Interviewer: This site on a bacterial RelE/ParE family toxin mixes oily side chains with charged ones, several of them arginines. How does an antibody Fv cover the first kind while accommodating the second?

The target is: MSRSLAFRRQARQEFDAAGDWYERERSGLGQAFLAEVERVLQRVVSNPEAFPEVLEGIRKAVIKRFPYCLYFRIRGEVIVVLAVFHSARNPAVWRTRK

The starting Fv is: VH: EVQLVQSGAEVKKPGESLKISCKGSGYASFLSTVGWVRQMPGKGLEWMGIINFLTSNTRYSPSFQGQVTISADKSITTAYLQWSSLKASDTAMYYCARRENYEDDQRVYWGQGTLVTVSS VL: DIVMTQTPLSSPVTLGQPASISCRSSQSLLDQFGNTALSWLQQRPGQPPRLLIYKVSDRDSGVPDRFSGSGAGTDFTLKISRVEAEDVGVYYCMQILYLPNTFGGGTKVEIK

Predicted structure:
Amino acid sequence: MSRSLAFRRQARQEFDAAGDWYERERSGLGQAFLAEVERVLQRVVSNPEAFPEVLEGIRKAVIKRFPYCLYFRIRGEVIVVLAVFHSARNPAVWRTRK
Amino acid sequence: EVQLVQSGAEVKKPGESLKISCKGSGYASFLSTVGWVRQMPGKGLEWMGIINFLTSNTRYSPSFQGQVTISADKSITTAYLQWSSLKASDTAMYYCARRENYEDDQRVYWGQGTLVTVSS
Amino acid sequence: DIVMTQTPLSSPVTLGQPASISCRSSQSLLDQFGNTALSWLQQRPGQPPRLLIYKVSDRDSGVPDRFSGSGAGTDFTLKISRVEAEDVGVYYCMQILYLPNTFGGGTKVEIK
Repeated sequence: MSRSLAFRRQARQEFDAAGDWYERERSGLGQAFLAEVERVLQRVVSNPEAFPEVLEGIRKAVIKRFPYCLYFRIRGEVIVVLAVFHSARNPAVWRTRK
Repeated sequence: EVQLVQSGAEVKKPGESLKISCKGSGYASFLSTVGWVRQMPGKGLEWMGIINFLTSNTRYSPSFQGQVTISADKSITTAYLQWSSLKASDTAMYYCARRENYEDDQRVYWGQGTLVTVSS
Repeated sequence: DIVMTQTPLSSPVTLGQPASISCRSSQSLLDQFGNTALSWLQQRPGQPPRLLIYKVSDRDSGVPDRFSGSGAGTDFTLKISRVEAEDVGVYYCMQILYLPNTFGGGTKVEIK
């Protein structure tokens, strides 16, 4: 069975904000962003260990065609999404999230 | 606010098929799960099963496994509950219930219900 | 399956007096994040269930503070400090940690 998925509130807020921002930039662009995030999350829940560990216990997934990365941790049968973060931002903002 | 709108009441005969729907709102429906709950007249609540919109995986209560089909159409944020051949004992109120997948948020929100009446 | 046992089955209460409803689970509802996956629902006559309390003691938005939840381990309590006419209905505890999710048998609160 696939692992389940949970978002930290900050990560969900980051994801929602990015989608809203892209939709304001151009109609349909937010939907395209959501589609790429959905595709990445499907891969993450099915094979999370295929994604490179960038800190102890924290793995990174690149969101194709958008300058965003998704950071997650494996906690038993749950994938915890810690951040959805623009590639240009300082990673220190999310590094202390557990 | 999360809103769930279910399809209208149904009056059917035994042996007929039926598919009822539960339409939600929200920008990222793939991050939620939808469950179905039966309430027989004058009785309590019975969990029937659940679908995860991200994976399309379903899980059924043992009492309902093989009796109904749960499915979803992610493009319209809609979950379905389906019978291939209704029985009079399927007469009940059916609720959908939606949960967002937050680590620290266990809130479950309910649809208005769909009354299904199966009689000869 | 996790059995949820509610008592009492019926709770006739004088207006303005307290009501107390117990729920016992057949095993711990503590999840891997340190939260306890126990909710309380209210179903007024002719209406769908409504979330009152989640995570044992957290009130949902718009739920009056006369409703409080408590408990730990396998024993949980819903209290209504002063019952009002609008509180008439059936109350259910629900666990969402294990599949299938399960409900208590319900407690009918009514004005006597």

Designer: We can compare swaps against the parent, the best design so far. All structures and changes in binding here are computed, and none has been checked by experiment. Numbering is sequential along each chain. Antibody residues carry VH or VL, and unmarked residues are the target's.

Interviewer: What does VH Tyr27His do in CDR-H1?

Designer: Predicted binding is essentially unchanged, so the parent stays. Either ring rests against Leu34, which suggests that this contact doesn't specifically need tyrosine.

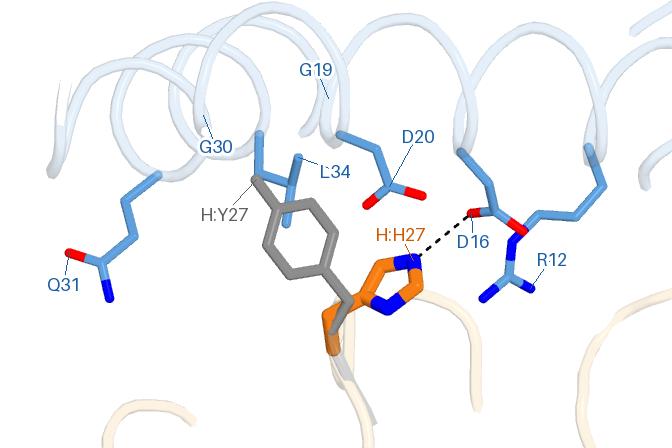
VH Tyr27His near Asp16 and Leu34, with the old side chain gray, the new one orange and target residues blue. Here and below, any dashes link polar atoms that lie close in one sampled model; the description keeps to bonds found in a majority of the models.

Interviewer: And VH Tyr102Trp, in CDR-H3?

Designer: It is predicted to be harmless, but offers no clear gain and isn't kept. Tyrosine lies against Arg12. The larger tryptophan also reaches Phe7, apparently to little effect.

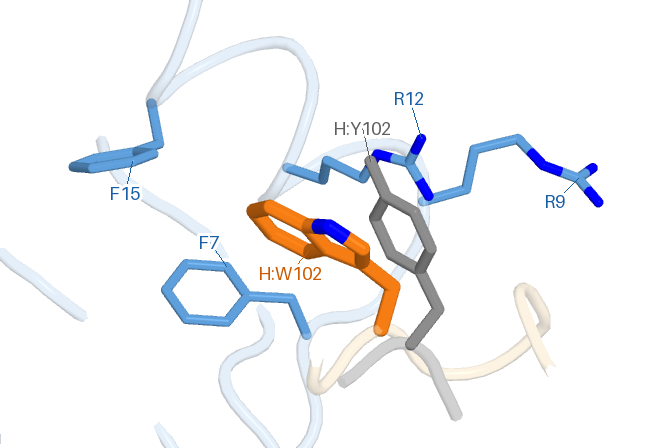
VH Tyr102Trp beside Phe7 and Arg12.

Interviewer: How about VH Leu54Gln, in CDR-H2?

Designer: That is predicted to destabilize the complex greatly. Leucine sits along a helix, touching Glu38, Leu41, Gln42 and Val45, and its backbone hydrogen-bonds to Gln42. With glutamine, the antibody cannot be placed reliably. A polar amide probably suits the oily part of this surface poorly.

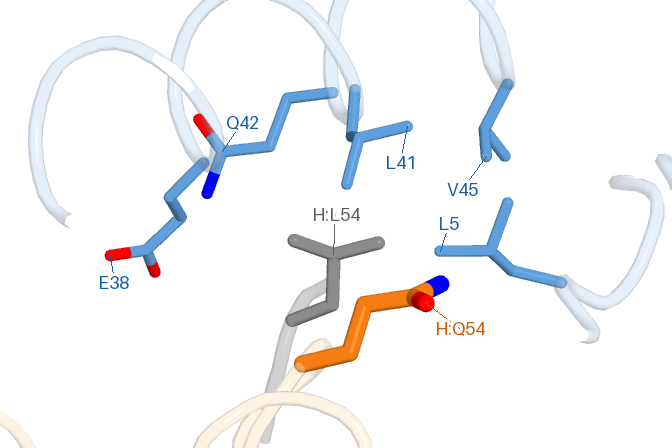
VH Leu54Gln with Glu38, Leu41, Gln42 and Val45.

Interviewer: What happens with VH Arg59Gly, in the same loop?

Designer: The swap is predicted to be neutral, and the parent stands. Arginine only grazes Met1 and glycine makes no lasting contact, so there seems little to lose.

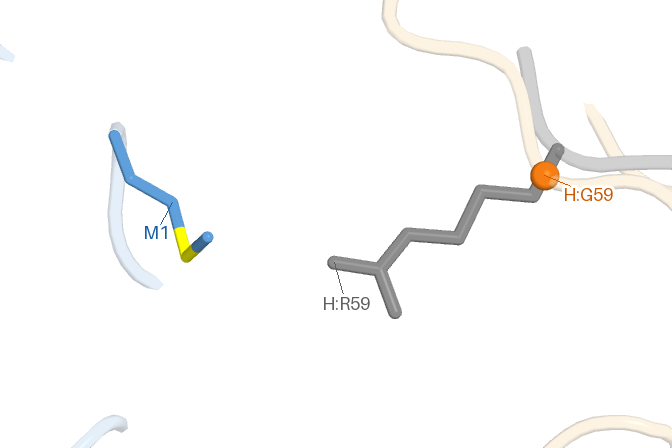
VH Arg59Gly near Met1.

Interviewer: What about VH Glu103Ile, in CDR-H3?

Designer: Predicted binding is greatly improved, and this becomes the parent. Glutamate forms a salt bridge with Arg8. Isoleucine gives that up but keeps the backbone hydrogen bond to Phe7 and nestles among Ala6, Phe7, Arg8 and Val80. Meanwhile, VH Asp104 moves its salt bridge from Arg9 to Arg8, and VL Gln32 gains a hydrogen bond to the Arg75 backbone. The likely benefit is that nonpolar strand surface gets covered while Arg8 still has a partner.

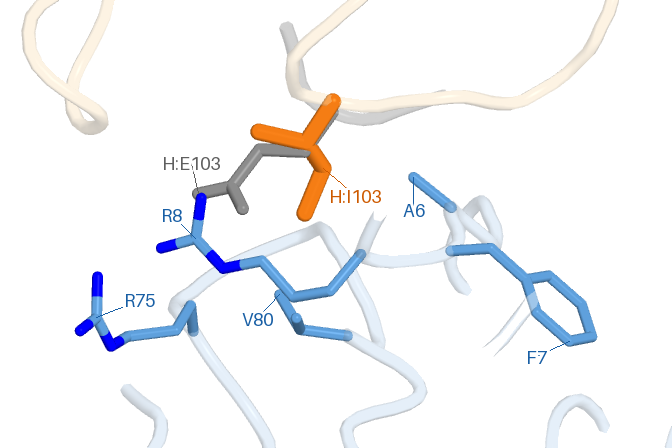
VH Glu103Ile with Ala6, Phe7, Arg8 and Val80.

Interviewer: In CDR-L1, how does VL Phe33Asn fare?

Designer: It is predicted to be very harmful. The parent's ring covers Arg75, Val78 and Val80, whereas asparagine merely brushes Arg75, and VL Gln32 loses its bond to that residue's backbone. A small polar group presumably cannot replace a broad nonpolar face.

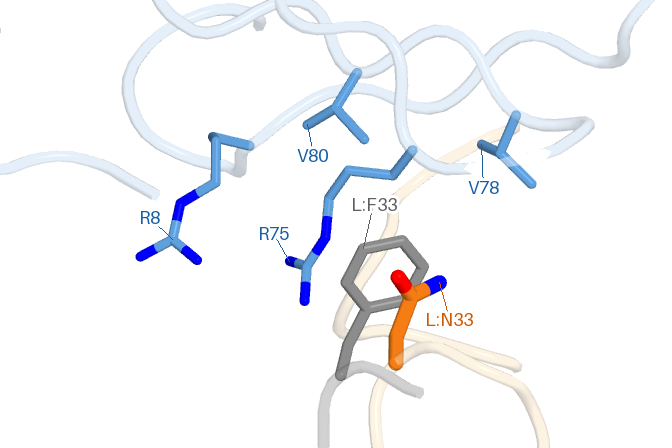
VL Phe33Asn with Arg75, Val78 and Val80.

Interviewer: And VL Phe33Tyr?

Designer: Predicted binding is sharply reduced here too. Tyrosine keeps Val80 but loses Arg75 and Val78, and a new contact between VH Tyr102 and Phe7 doesn't compensate. The hydroxyl may be hard to accommodate where phenylalanine sits.

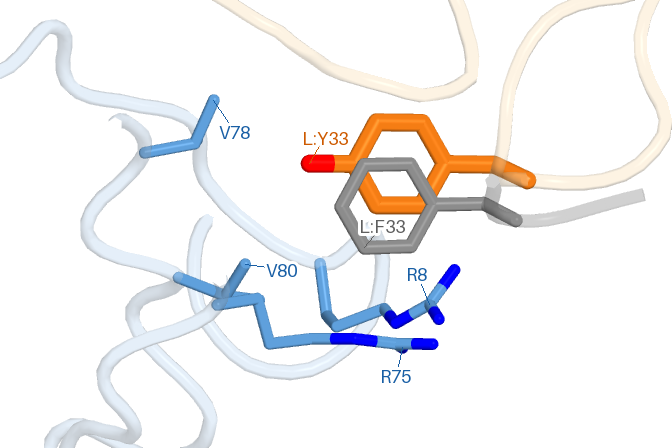
VL Phe33Tyr with Arg75, Val78 and Val80.

Interviewer: What comes of VH Ile103Ser?

Designer: It is predicted to destabilize the complex. Serine hydrogen-bonds to Arg8 and the Phe7 backbone, but isoleucine's packing disappears. VH Asp104 returns to Arg9, and VL Phe33 loses Val78. The added polar bonds seem not to repay the lost nonpolar contact.

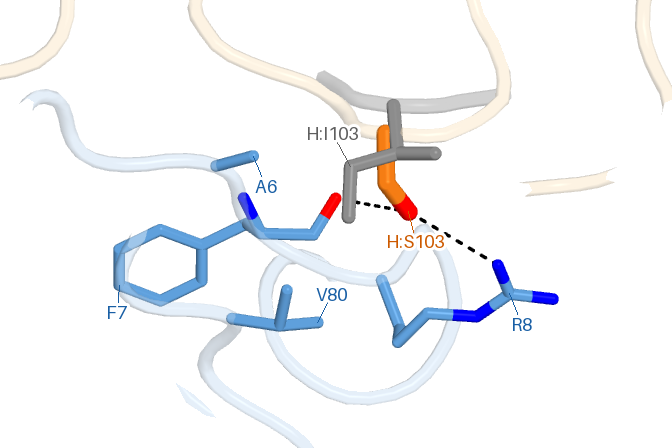
VH Ile103Ser with Ala6, Phe7, Arg8 and Val80.

Interviewer: How does the trial of VH Phe30Lys, in CDR-H1, turn out?

Designer: Predicted binding is greatly reduced. Phenylalanine lies against the helical residues Phe15, Leu34 and Glu38, while the lysine variant has no dependable modelled arrangement. Although lysine could in principle pair with Glu38, losing the ring probably matters more.

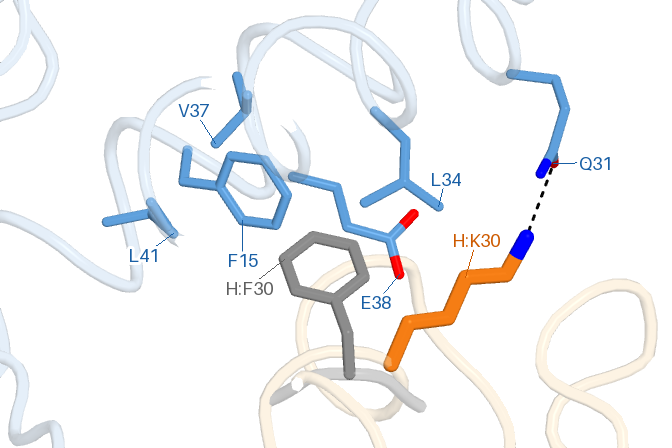
VH Phe30Lys with Phe15, Leu34 and Glu38.

Interviewer: And VH Ile103Arg?

Designer: This swap is predicted to be strongly harmful. The backbone bond to Phe7 survives, but of isoleucine's packing partners only Arg8 remains, now close to another positive charge. Repulsion and lost packing plausibly outweigh a new contact between VH Tyr27 and Asp16.

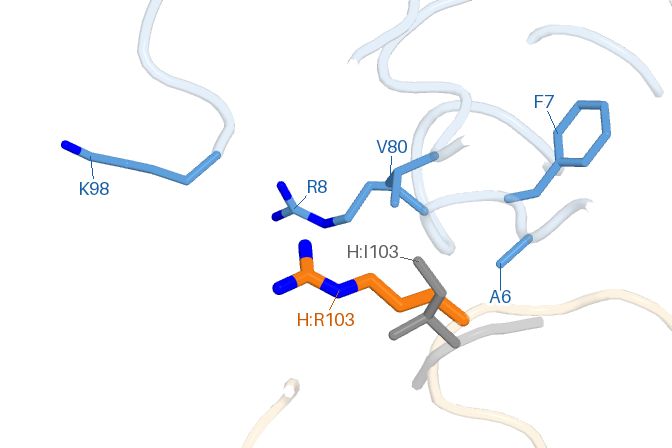
VH Ile103Arg with Ala6, Phe7, Arg8 and Val80.

Interviewer: What does VH Leu31Asn do in CDR-H1?

Designer: It is predicted to destabilize the complex severely. Leucine fits among Phe7, Arg12 and Phe15. The variant's placement is uncertain, but asparagine is similar in size, so its polarity is the likely problem beside those rings.

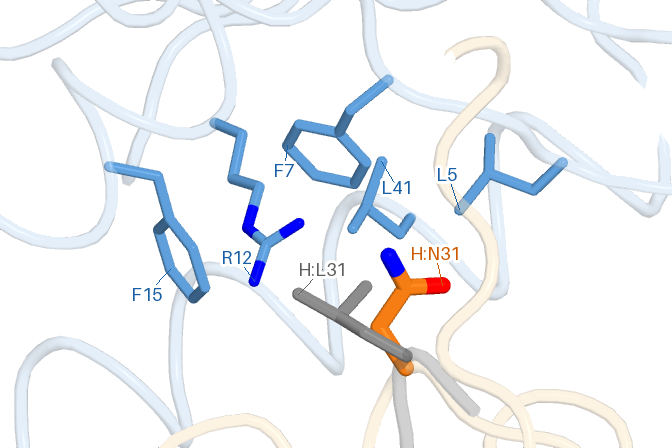
VH Leu31Asn with Phe7, Arg12 and Phe15.

Interviewer: And VH Leu31Trp?

Designer: Predicted binding is reduced. Tryptophan touches the same residues, but its neighbours adjust. VH Asn101 and VH Tyr102 gain packing against Phe7, and the latter hydrogen-bonds to Arg12. However, VH Ala28 loses Phe15, VH Ile103 loses its packing against Phe7, and the salt bridge from VH Glu100 to Arg12 breaks. That looks like crowding.

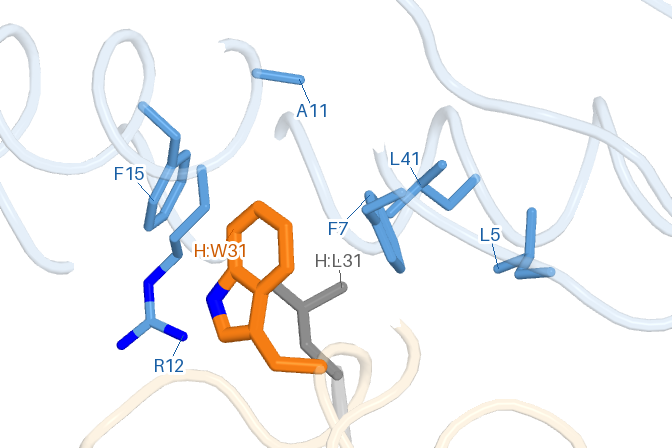
VH Leu31Trp with Phe7, Arg12 and Phe15.

Interviewer: How about VH Leu54Pro?

Designer: It is predicted to be highly harmful. In this parent, leucine contacts Leu41 and Gln42, with its backbone bonded to Gln42. Proline yields no trustworthy model of the complex. It has less reach, restricts the backbone and lacks an amide hydrogen, any of which might matter.

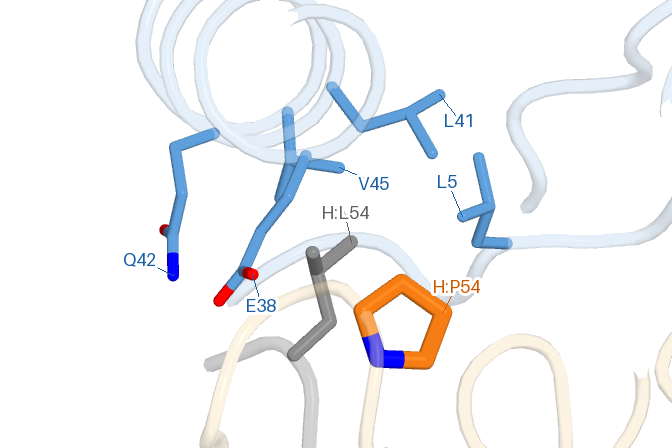
VH Leu54Pro with Leu41, Gln42 and Val45.

Interviewer: What about VH Phe30Pro?

Designer: Predicted binding is much reduced, and how the partners would meet is unclear. Proline removes the ring that covers Phe15, Leu34 and Glu38, and may also distort the loop.

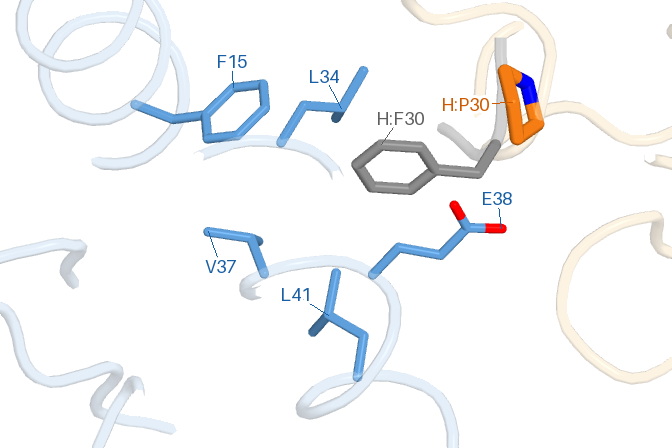
VH Phe30Pro with Phe15, Leu34 and Glu38.

Interviewer: And VH Phe30Leu?

Designer: This too is predicted to destabilize the complex greatly, leaving no reliable contacts to inspect. Taken with lysine and proline, it suggests that being nonpolar isn't enough, and that the patch around Phe15 and Leu34 favors phenylalanine's size and flat shape.

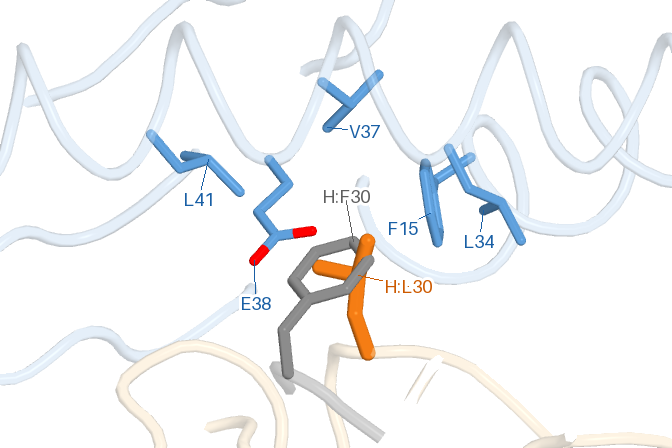
VH Phe30Leu with Phe15, Leu34 and Glu38.

Interviewer: What does VL Gln32Glu do in CDR-L1?

Designer: The swap is predicted to be harmful. Glutamine rests against Arg75 and hydrogen-bonds to its backbone. Glutamate only skims Arg75 and Val78, and VH Ile103 loses its packing against Phe7. An acid near arginine might look attractive, but glutamate cannot donate a hydrogen bond as the amide does, which may explain the result.

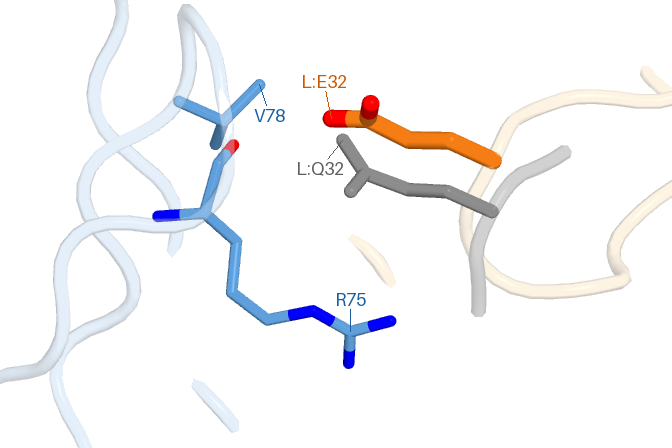
VL Gln32Glu beside Arg75 and Val78.

Interviewer: How does VH Asn101Phe fare in CDR-H3?

Designer: It is predicted to stabilize the complex greatly, and joins VH Ile103 in the parent. The backbone bond to Phe7 persists, and the ring adds packing against Leu5. Elsewhere, VH Tyr27 gains contact with Asp16 and VH Phe30 loses Phe15. Covering more of the strand's nonpolar surface probably supplies the gain.

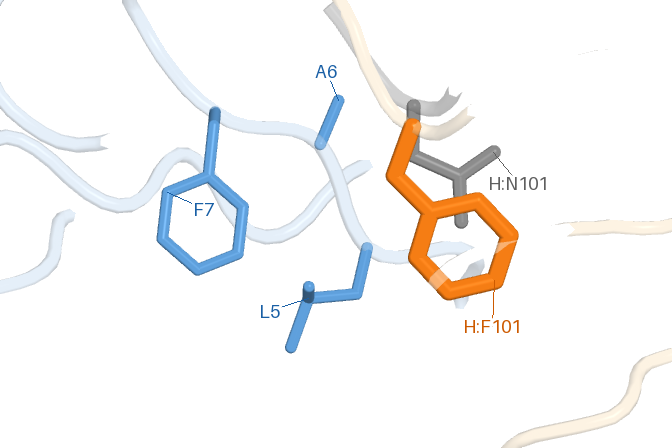
VH Asn101Phe with Leu5, Ala6 and Phe7.

Interviewer: And VH Tyr102Asp, next door?

Designer: Predicted binding is improved, and the swap is kept. Tyrosine's contact with Arg12 goes, aspartate only just reaches Ala6 and Phe7, and VH Phe30 regains Phe15. These contacts don't clearly explain the gain. A negative charge near Arg9 and Arg12 may help, although this aspartate forms no modelled salt bridge.

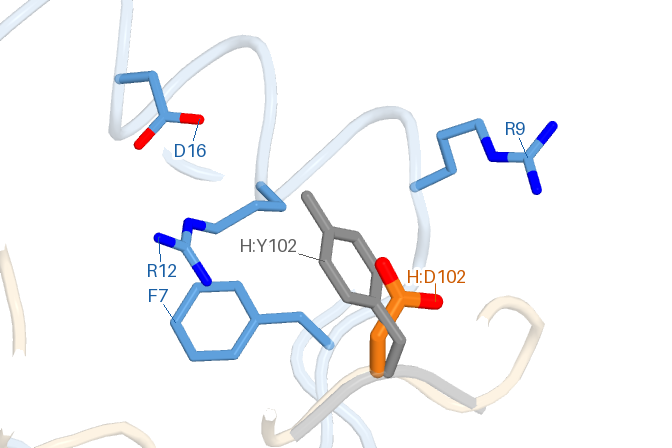
VH Tyr102Asp with Phe7, Arg9 and Arg12.

Interviewer: Which design comes out best overall?

Designer: The one combining VH Glu103Ile, VH Asn101Phe and VH Tyr102Asp, whose predicted binding is greatly improved over the start.

Its sequence is: VH: EVQLVQSGAEVKKPGESLKISCKGSGYASFLSTVGWVRQMPGKGLEWMGIINFLTSNTRYSPSFQGQVTISADKSITTAYLQWSSLKASDTAMYYCARREFDIDDQRVYWGQGTLVTVSS VL: DIVMTQTPLSSPVTLGQPASISCRSSQSLLDQFGNTALSWLQQRPGQPPRLLIYKVSDRDSGVPDRFSGSGAGTDFTLKISRVEAEDVGVYYCMQILYLPNTFGGGTKVEIK

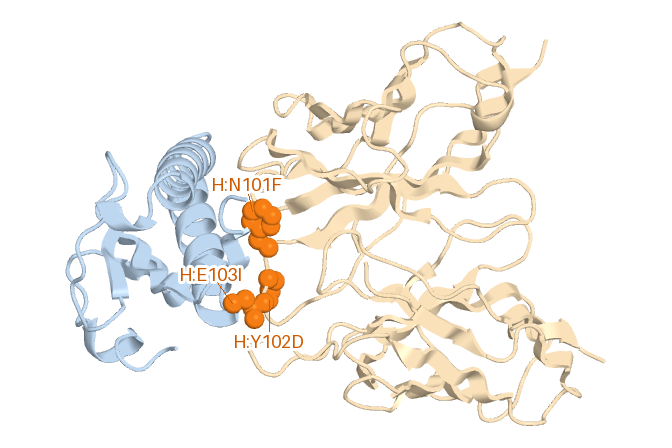
The whole final complex, with the target pale blue, the antibody pale orange and side chains that differ from the start as orange spheres.

Interviewer: So what does this target want from a binder?

Designer: The predictions favor a CDR-H3 that pairs its backbone with Phe7 and covers the surrounding strand with nonpolar side chains, as VH Phe101 and VH Ile103 do. Over the helices they favor an aromatic ring at VH Phe30 and medium-sized oily side chains at VH Leu31 and VH Leu54. Around Arg75, they favor the plain ring of VL Phe33 and the amide of VL Gln32.

Complementary charges accompany this packing: VH Glu100 pairs with Arg12, VH Asp104 with Arg8, and framework VH Lys74 with Glu38, though no trial tests those pairs directly. There is more latitude at VH positions 27, 59 and 102, with aspartate preferred at the last.

The predictions argue against polar groups or proline in place of the nonpolar anchors, a positive charge beside Arg8, and extra bulk at VH position 31. Even close substitutes, such as leucine for VH Phe30 or tyrosine for VL Phe33, are predicted to be very harmful.